How does a nanobody grip a surface that mixes greasy side chains with charged ones? The site here, built from helices and loops, sets phenylalanine and leucine among arginine, glutamate and asparagine. Covering nonpolar groups is usually rewarded, while burying a polar group without a partner has a cost. The target is CD209 antigen-like protein E from Cyprinoidei, possibly a single domain of it.

Target sequence: MKNWSDSRQFCRDHGADLVIIKSKEKQSRVYSFIKENMGVSVWIGLSDIEIEGNMKWVDNSPLKEGFWLKGEPNDNGGNEDCVLMNTNPDLNNWNDISCSEKGRILCE

Starting nanobody: QVQLQESGGGLVQAGGSLRLSCAASGNTSSIFDYGWYRQAPGKEREFVAAIFLDGDTNYADSVKGRFTISRDNAKNTVYLQMNSLKPEDTAVYYCASGFLEYWGQGTQVTVSS

This is the structural model for those sequences.
């Protein structure tokens, strides 16, 4: 497991990038793939590293629809935030946390 | 644009072993994840094992310690080594990739008691 930036670099070193999720269909497929990893959080390719408070995908497109946990996103730290997907059964399972936290790598 | 083909299924006695293979063809440079799923008659398809690009693996509780997923990136092939087989492992086994976008046709595994 790696922080967000190291996870992204791992994917890019293999000709990929962190997973991008812009539809409910994609969210459902990714969740179904990882749901058997209960308690395992995976990085997705969404962060506000470039402009704090402005979430962007790794393809530089802006966030439109998100699948957030209830009460998220929140920017309690004021630091750069990156987005993890939890594997709970609710498809609204994204959480914003410090980009320095460790998460599982998911490339596409 | 990606085709998956399973092989290695068959009839085996309880306690025996089988090794399944899944060969990927087509645009395999876009494939970074592999998984095995199975479906017994009259049941929903269920997760068995997955392997990620970084080599991390995950297993269903029912197969942990008995099954091992592995991959050979040079051959674009993923394997499922199945040991200590039980009658309840009887199913059609499917290989999947691209976060469940691509599926093989399945290979039958039958474990006799």
């Amino acid at each position: 497991m790696k922080n967000w930036s190291d996870s992204r670099q791992f994917c890019r070193d293999h000709g990929a990038d962190l997973v991008i999720i812009k539809s409910k269909e994609k969210q459902s497929r990714v969740y179904s793939f990882i749901k058997e990893n209960m308690g395992v959080s995976v990085w997705i390719g969404l962060s506000d590293i470039e402009i704090e408070g402005n979430m962007k995908w790794v393809d530089n497109s802006p966030l439109k629809e998100g699948f957030w946990l209830k009460g998220e996103p929140n920017d309690n730290g004021g630091n750069e935030d990156c987005v993890l997907m939890n594997t709970n059964p609710d498809l609204n399972n994204w959480n914003d946390i410090s980009c320095s936290e460790k998460g599982r790598i998911l490339c596409e | 644009q990606v085709q998956l083909q399973e092989s290695g299924g068959g009839l085996v006695q309880a306690g025996g072993s089988l090794r399944l293979s899944c060969a990927a063809s087509g645009n395999t440079s876009s494939i970074f994840d592999y998984g095995w799923y199975r479906q017994a008659p009259g049941k929903e398809r269920e997760f068995v094992a997955a392997i990620f690009l970084d080599g991390d693996t995950n297993y269903a509780d029912s197969v942990k310690g008995r099954f091992t997923i592995s991959r050979d990136n040079a051959k674009n092939t993923v394997y499922l080594q199945m040991n200590s087989l039980k009658p309840e492992d009887t199913a059609v086994y499917y290989c999947a990739s691209g976060f469940l976008e691509y599926w093989g046709q399945g290979t039958q595994v039958t474990v006799s008691s």

Every structure and outcome here comes from computational prediction, not measurement. Residues are numbered sequentially along each chain, not by an antibody scheme. Each step is compared with the baseline, the best design so far.

Problem: F99M replaces an aromatic ring in the binder's CDR3 with a flexible, sulfur-containing chain. What happens?

Solution: The edit is predicted to be beneficial, and it enters the baseline. Phe99 lies against target Val30, Phe33 and Leu106, with a backbone hydrogen bond to Arg29. Met99 keeps Phe33 and Leu106, trading the others for Val19 and Glu108, while binder Tyr37 gains a hydrogen bond to target Asn37. A flexible chain may fit this largely nonpolar patch more easily.

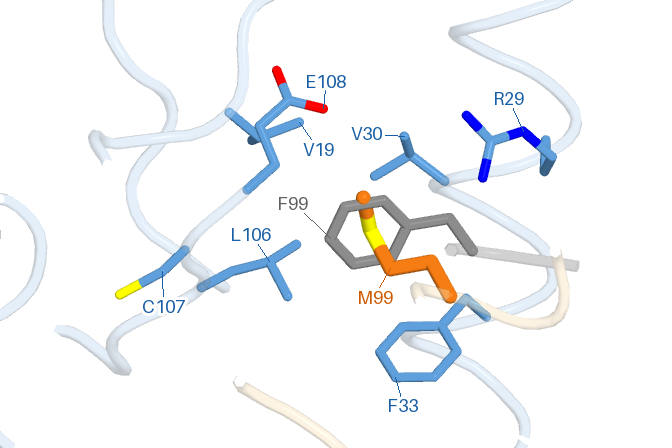
F99M near target Val19, Phe33 and Leu106, with the old side chain gray, the new one orange and target residues blue. Throughout, dashed lines are the polar contacts of just the one model drawn; some don't hold up in repeat predictions, and the text doesn't count them.

Problem: L53E puts a negative charge in the binder's CDR2. How does it fare?

Solution: It is expected to hurt badly. Leu53 rests on target Phe10 and His14, whereas the glutamate variant has no reliable docked arrangement. A carboxylate is probably a poor cover for these rings.

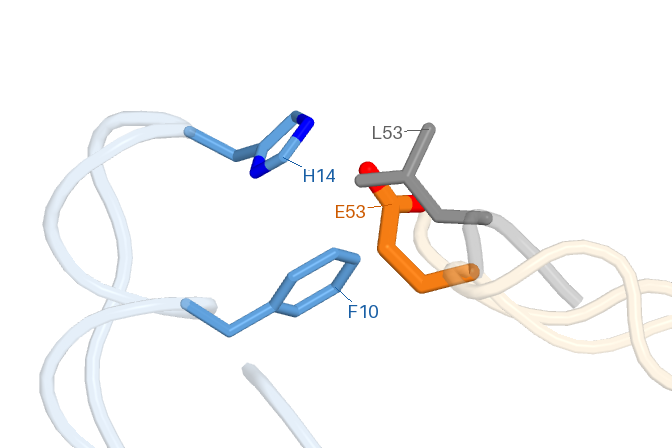
L53E beside target Phe10 and His14.

Problem: What does a charge reversal in CDR2, D56K, do?

Solution: It is computed to be strongly unfavorable. Binder Asp56 forms a salt bridge with target Arg104. Lysine still touches that arginine, but the bridge is gone, and the like charges presumably repel.

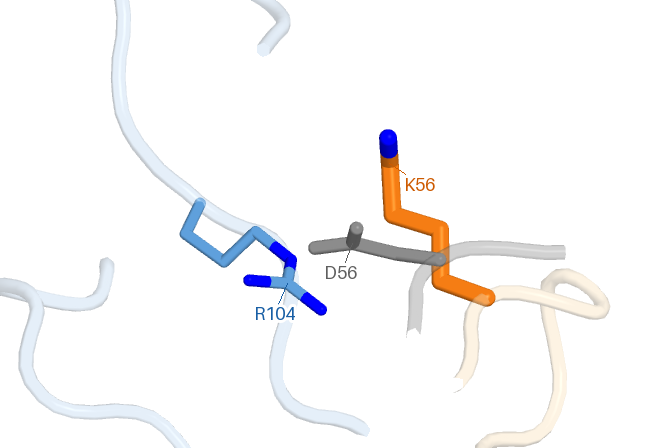
D56K beside target Arg104.

Problem: D33V swaps an acid in the binder's CDR1 for a small hydrophobic residue. Is that an improvement?

Solution: The edit is expected to reduce affinity. Aspartate and valine both touch target Phe33, so the local contact explains little. Elsewhere, binder Asp54 loses its salt bridge to target Arg104, which suggests an indirect cost.

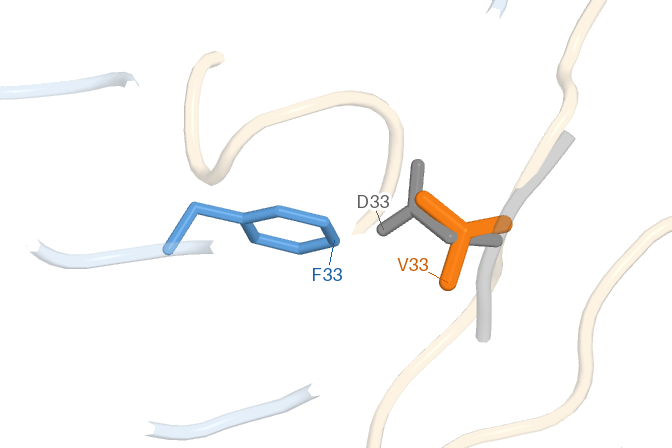
D33V beside target Phe33.

Problem: L53W gives CDR2 the largest aromatic side chain. What follows?

Solution: This step is predicted to be highly deleterious. Where binder Leu53 sits against target Phe10 and His14, tryptophan leaves the model without a trustworthy placement of the nanobody. The indole may be too bulky for the space.

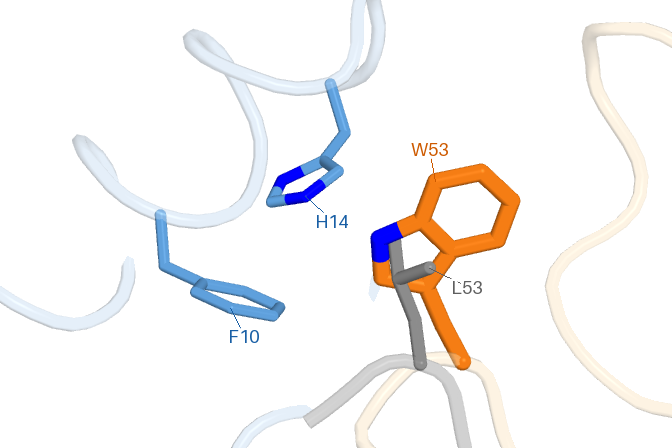
L53W with target Phe10 and His14.

Problem: What comes of L100G, which removes a side chain from CDR3?

Solution: A large drop in affinity is expected. Binder Leu100 covers part of target Phe33, while glycine makes no lasting contact, and the Asp54 bridge to target Arg104 also disappears. Lost nonpolar cover and a looser loop could both contribute.

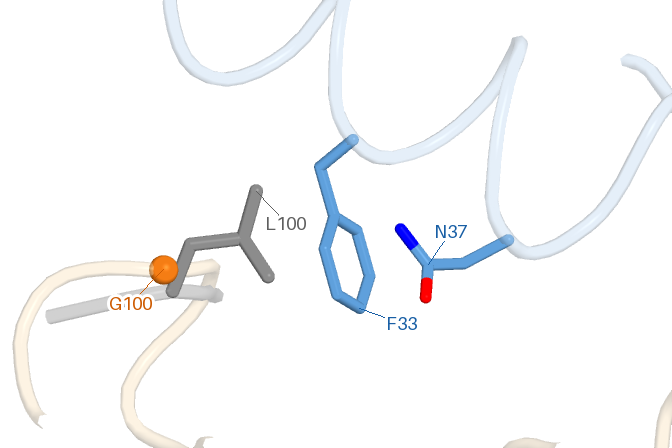
L100G near target Phe33 and Asn37.

Problem: F52N trades a ring in CDR2 for a small amide. What is the effect?

Solution: It is computed to be very unfavorable. Binder Phe52 spans target Phe33, Asn37 and Met38, and with asparagine no convincing complex emerges. The amide likely cannot replace the ring's broad nonpolar face.

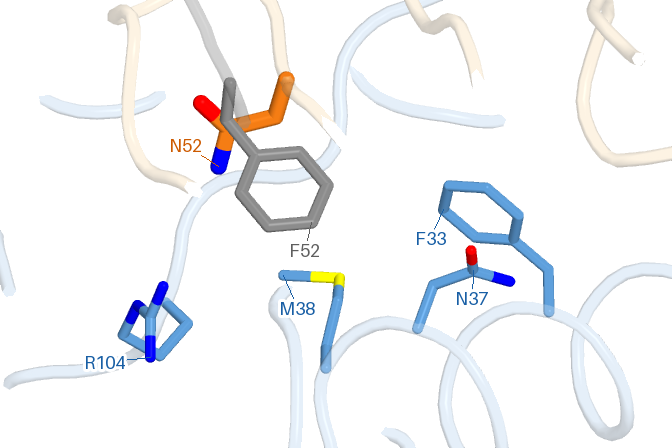
F52N among target Phe33, Asn37, Met38 and Arg104.

Problem: L53F offers CDR2 an aromatic side chain smaller than tryptophan. How does it compare with leucine?

Solution: It is expected to hurt considerably. Phe53 touches target Phe10 and His14 just as leucine does, but binder Asp54 loses its bridge to target Arg104, and binder Phe32 shifts from target Ile105 and Leu106 to Ala16 and Glu108. The rigid ring may fit only by displacing its neighbors.

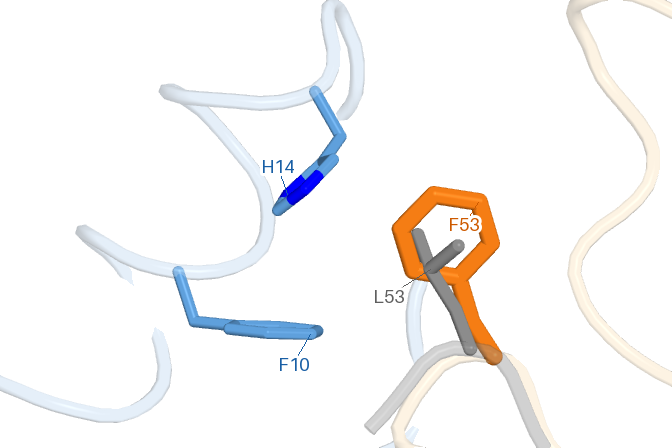
L53F against target Phe10 and His14.

Problem: And if the same position shrinks, with L53V?

Solution: The edit is predicted to be deleterious, though less so than the other replacements here. Val53 still reaches target Phe10 and His14, and binder Phe32 shifts as before. Since shorter, larger and charged residues all trail leucine, this spot seems to select for shape as well as nonpolar character.

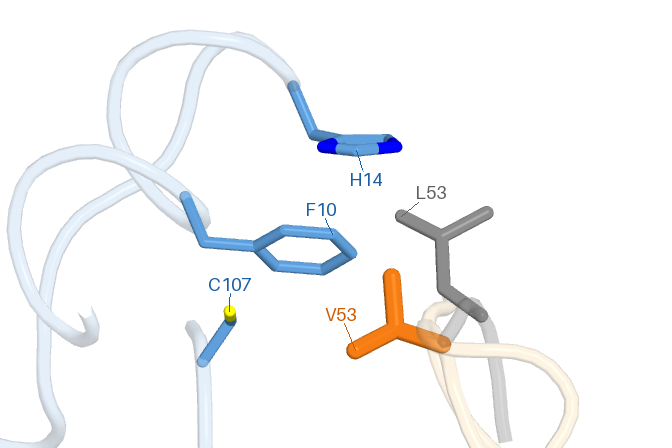
L53V near target Phe10, His14 and Cys107.

Problem: L100Y brings a ring and a hydroxyl to CDR3. What do they change?

Solution: This edit is expected to enhance affinity, and it joins F99M in the baseline. Binder Leu100 touches only target Phe33. Tyr100 keeps that contact, adds Ser32, and hydrogen bonds to Glu36 and Asn37. Tyrosine plausibly suits this helix because it can both cover a nonpolar face and satisfy the polar groups beside it.

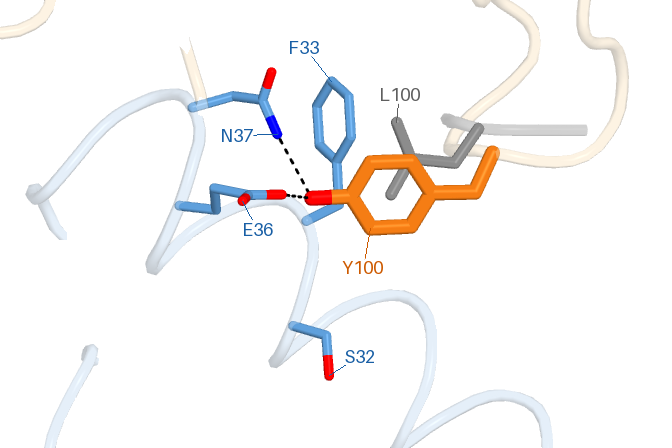
L100Y with target Ser32, Phe33, Glu36 and Asn37.

Problem: What if the neighboring CDR3 side chain is deleted, with M99G?

Solution: The step is computed to be severely unfavorable. In the current baseline, binder Met99 lies on target Val30, Phe33 and Leu106, and its backbone bonds to Arg29. Glycine could in principle make that bond, yet it yields no dependable binding geometry, suggesting that the side chain anchors the loop.

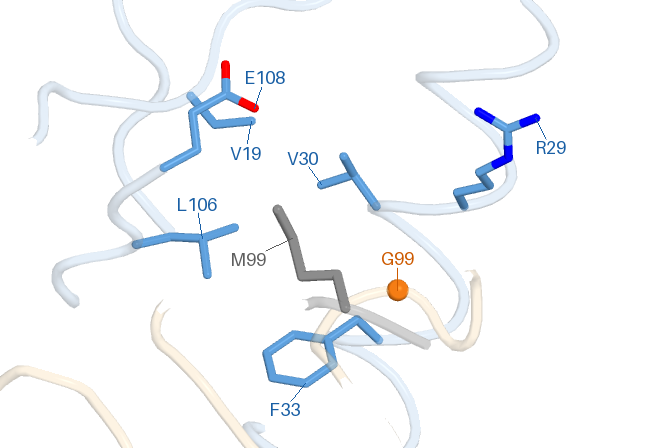
M99G near target Arg29, Val30, Phe33 and Leu106.

Problem: How do D56G in CDR2 and G98P and M99F in CDR3 perform together?

Solution: The combination is expected to hurt. Binder Pro98 reaches target Phe33, where glycine only grazes Arg29, and Phe99 spreads onto target Val19 and Lys26 but lacks methionine's backbone bond to Arg29. Gly56 gives up the salt bridge to target Arg104. The added packing may not repay the lost polar bonds, but no single edit can be blamed.

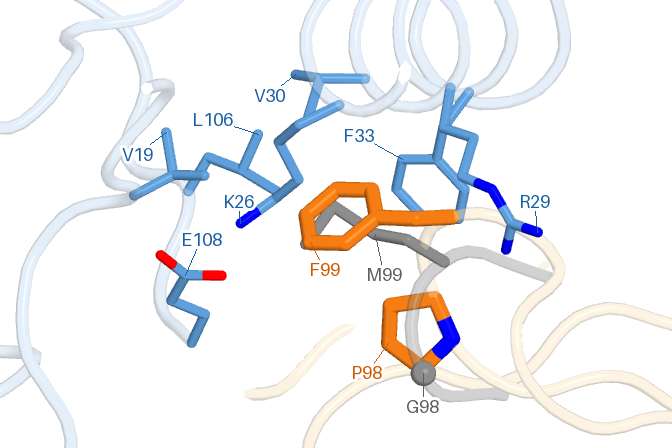
M99F and G98P near target Lys26, Arg29, Phe33 and Leu106.

Problem: D33F, D54V and M99F place a hydrophobic edit in each CDR. What results?

Solution: Together they are predicted to be strongly deleterious. In the baseline, binder Asp33 brushes target Phe33 and Leu106, Asp54 touches Phe10 and pairs with Arg104, and Met99 fills its nonpolar patch. The variant has no credible docked structure, so crowding and the loss of charge remain only possible causes.

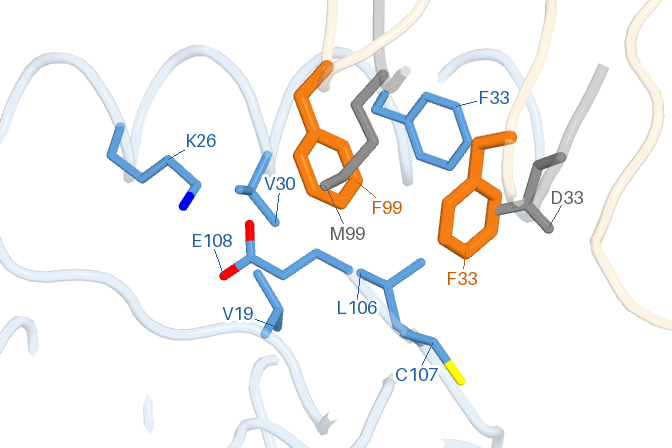
M99F and D33F near target Val30, Phe33 and Leu106.

Problem: Y34R in CDR1 arrives with D56E and N58T in CDR2. How does this set fare?

Solution: It is computed to be favorable, and all three edits pass into the baseline. Binder position 34 has no persistent target contact as either tyrosine or arginine. Glu56 stays against target Arg104, though without aspartate's salt bridge, and Thr58 preserves asparagine's hydrogen bond to the backbone of target Asn37. Binder Asp33 settles onto target Phe33. These contacts do not clearly explain the gain, and the credit belongs to the set.

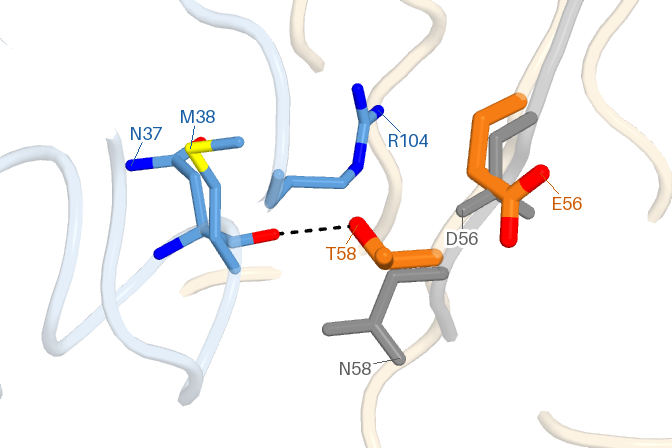
N58T and D56E beside target Asn37, Met38 and Arg104.

Problem: D54Q turns a CDR2 acid into a longer, neutral amide. Does it matter?

Solution: It is expected to reduce affinity. Binder Gln54 keeps aspartate's contact with target Phe10 but not its salt bridge to Arg104, and binder Glu56 loses touch with that arginine too. Polarity without charge appears insufficient.

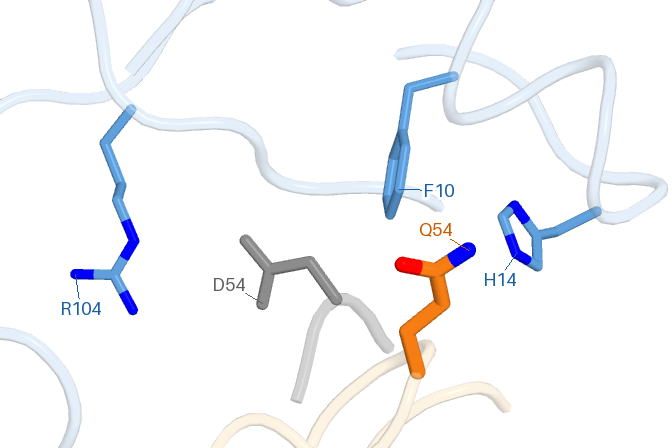
D54Q with target Phe10, His14 and Arg104.

Problem: What about a nonpolar residue there, with D54V on its own?

Solution: This edit is also predicted to be deleterious. Binder Val54 touches target Phe10, but the bridge to Arg104 and the Glu56 contact again vanish. Polar and nonpolar replacements share the same losses, which points to the negative charge as aspartate's main contribution.

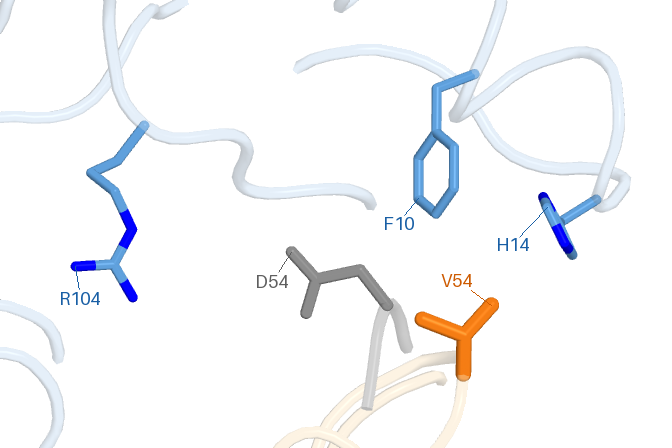
D54V with target Phe10, His14 and Arg104.

The best design overall carries Y34R, D56E, N58T, F99M and L100Y. It is predicted to bind far better than the starting nanobody, with a confidently modelled interface.

Final nanobody: QVQLQESGGGLVQAGGSLRLSCAASGNTSSIFDRGWYRQAPGKEREFVAAIFLDGETTYADSVKGRFTISRDNAKNTVYLQMNSLKPEDTAVYYCASGMYEYWGQGTQVTVSS

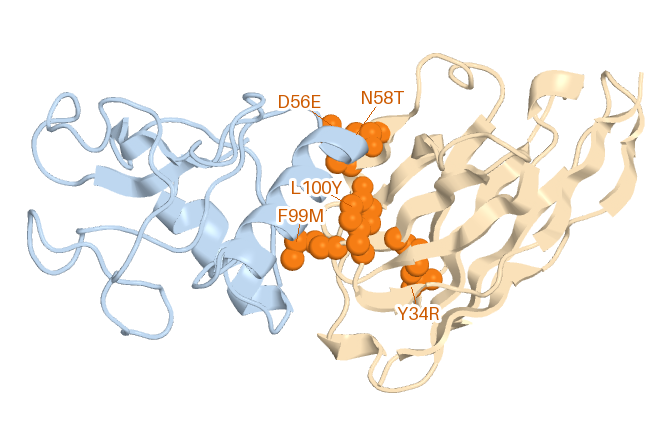
The final complex, with the target pale blue, the binder pale orange and side chains that differ from the start as orange spheres.

What, then, does this target want? The predictions favor nonpolar cover around its Phe33, supplied by binder Phe52, a flexible Met99 that also reaches target Leu106, and Tyr100, which adds hydrogen bonds to target Glu36 and Asn37. Against target Phe10 and His14, they favor leucine at binder position 53. Near target Arg104 they favor acids, with Asp54 forming the salt bridge and Glu56 alongside. Binder Phe32, Thr58 and the framework residues Tyr37, Arg45 and Phe47 complete the modelled rim, though their individual worth is untested.

The predictions argue against glycine at binder positions 99 and 100, a small amide at 52, a bulkier, shorter or acidic residue at 53, valine at 33, a neutral residue at 54 and a positive charge at 56.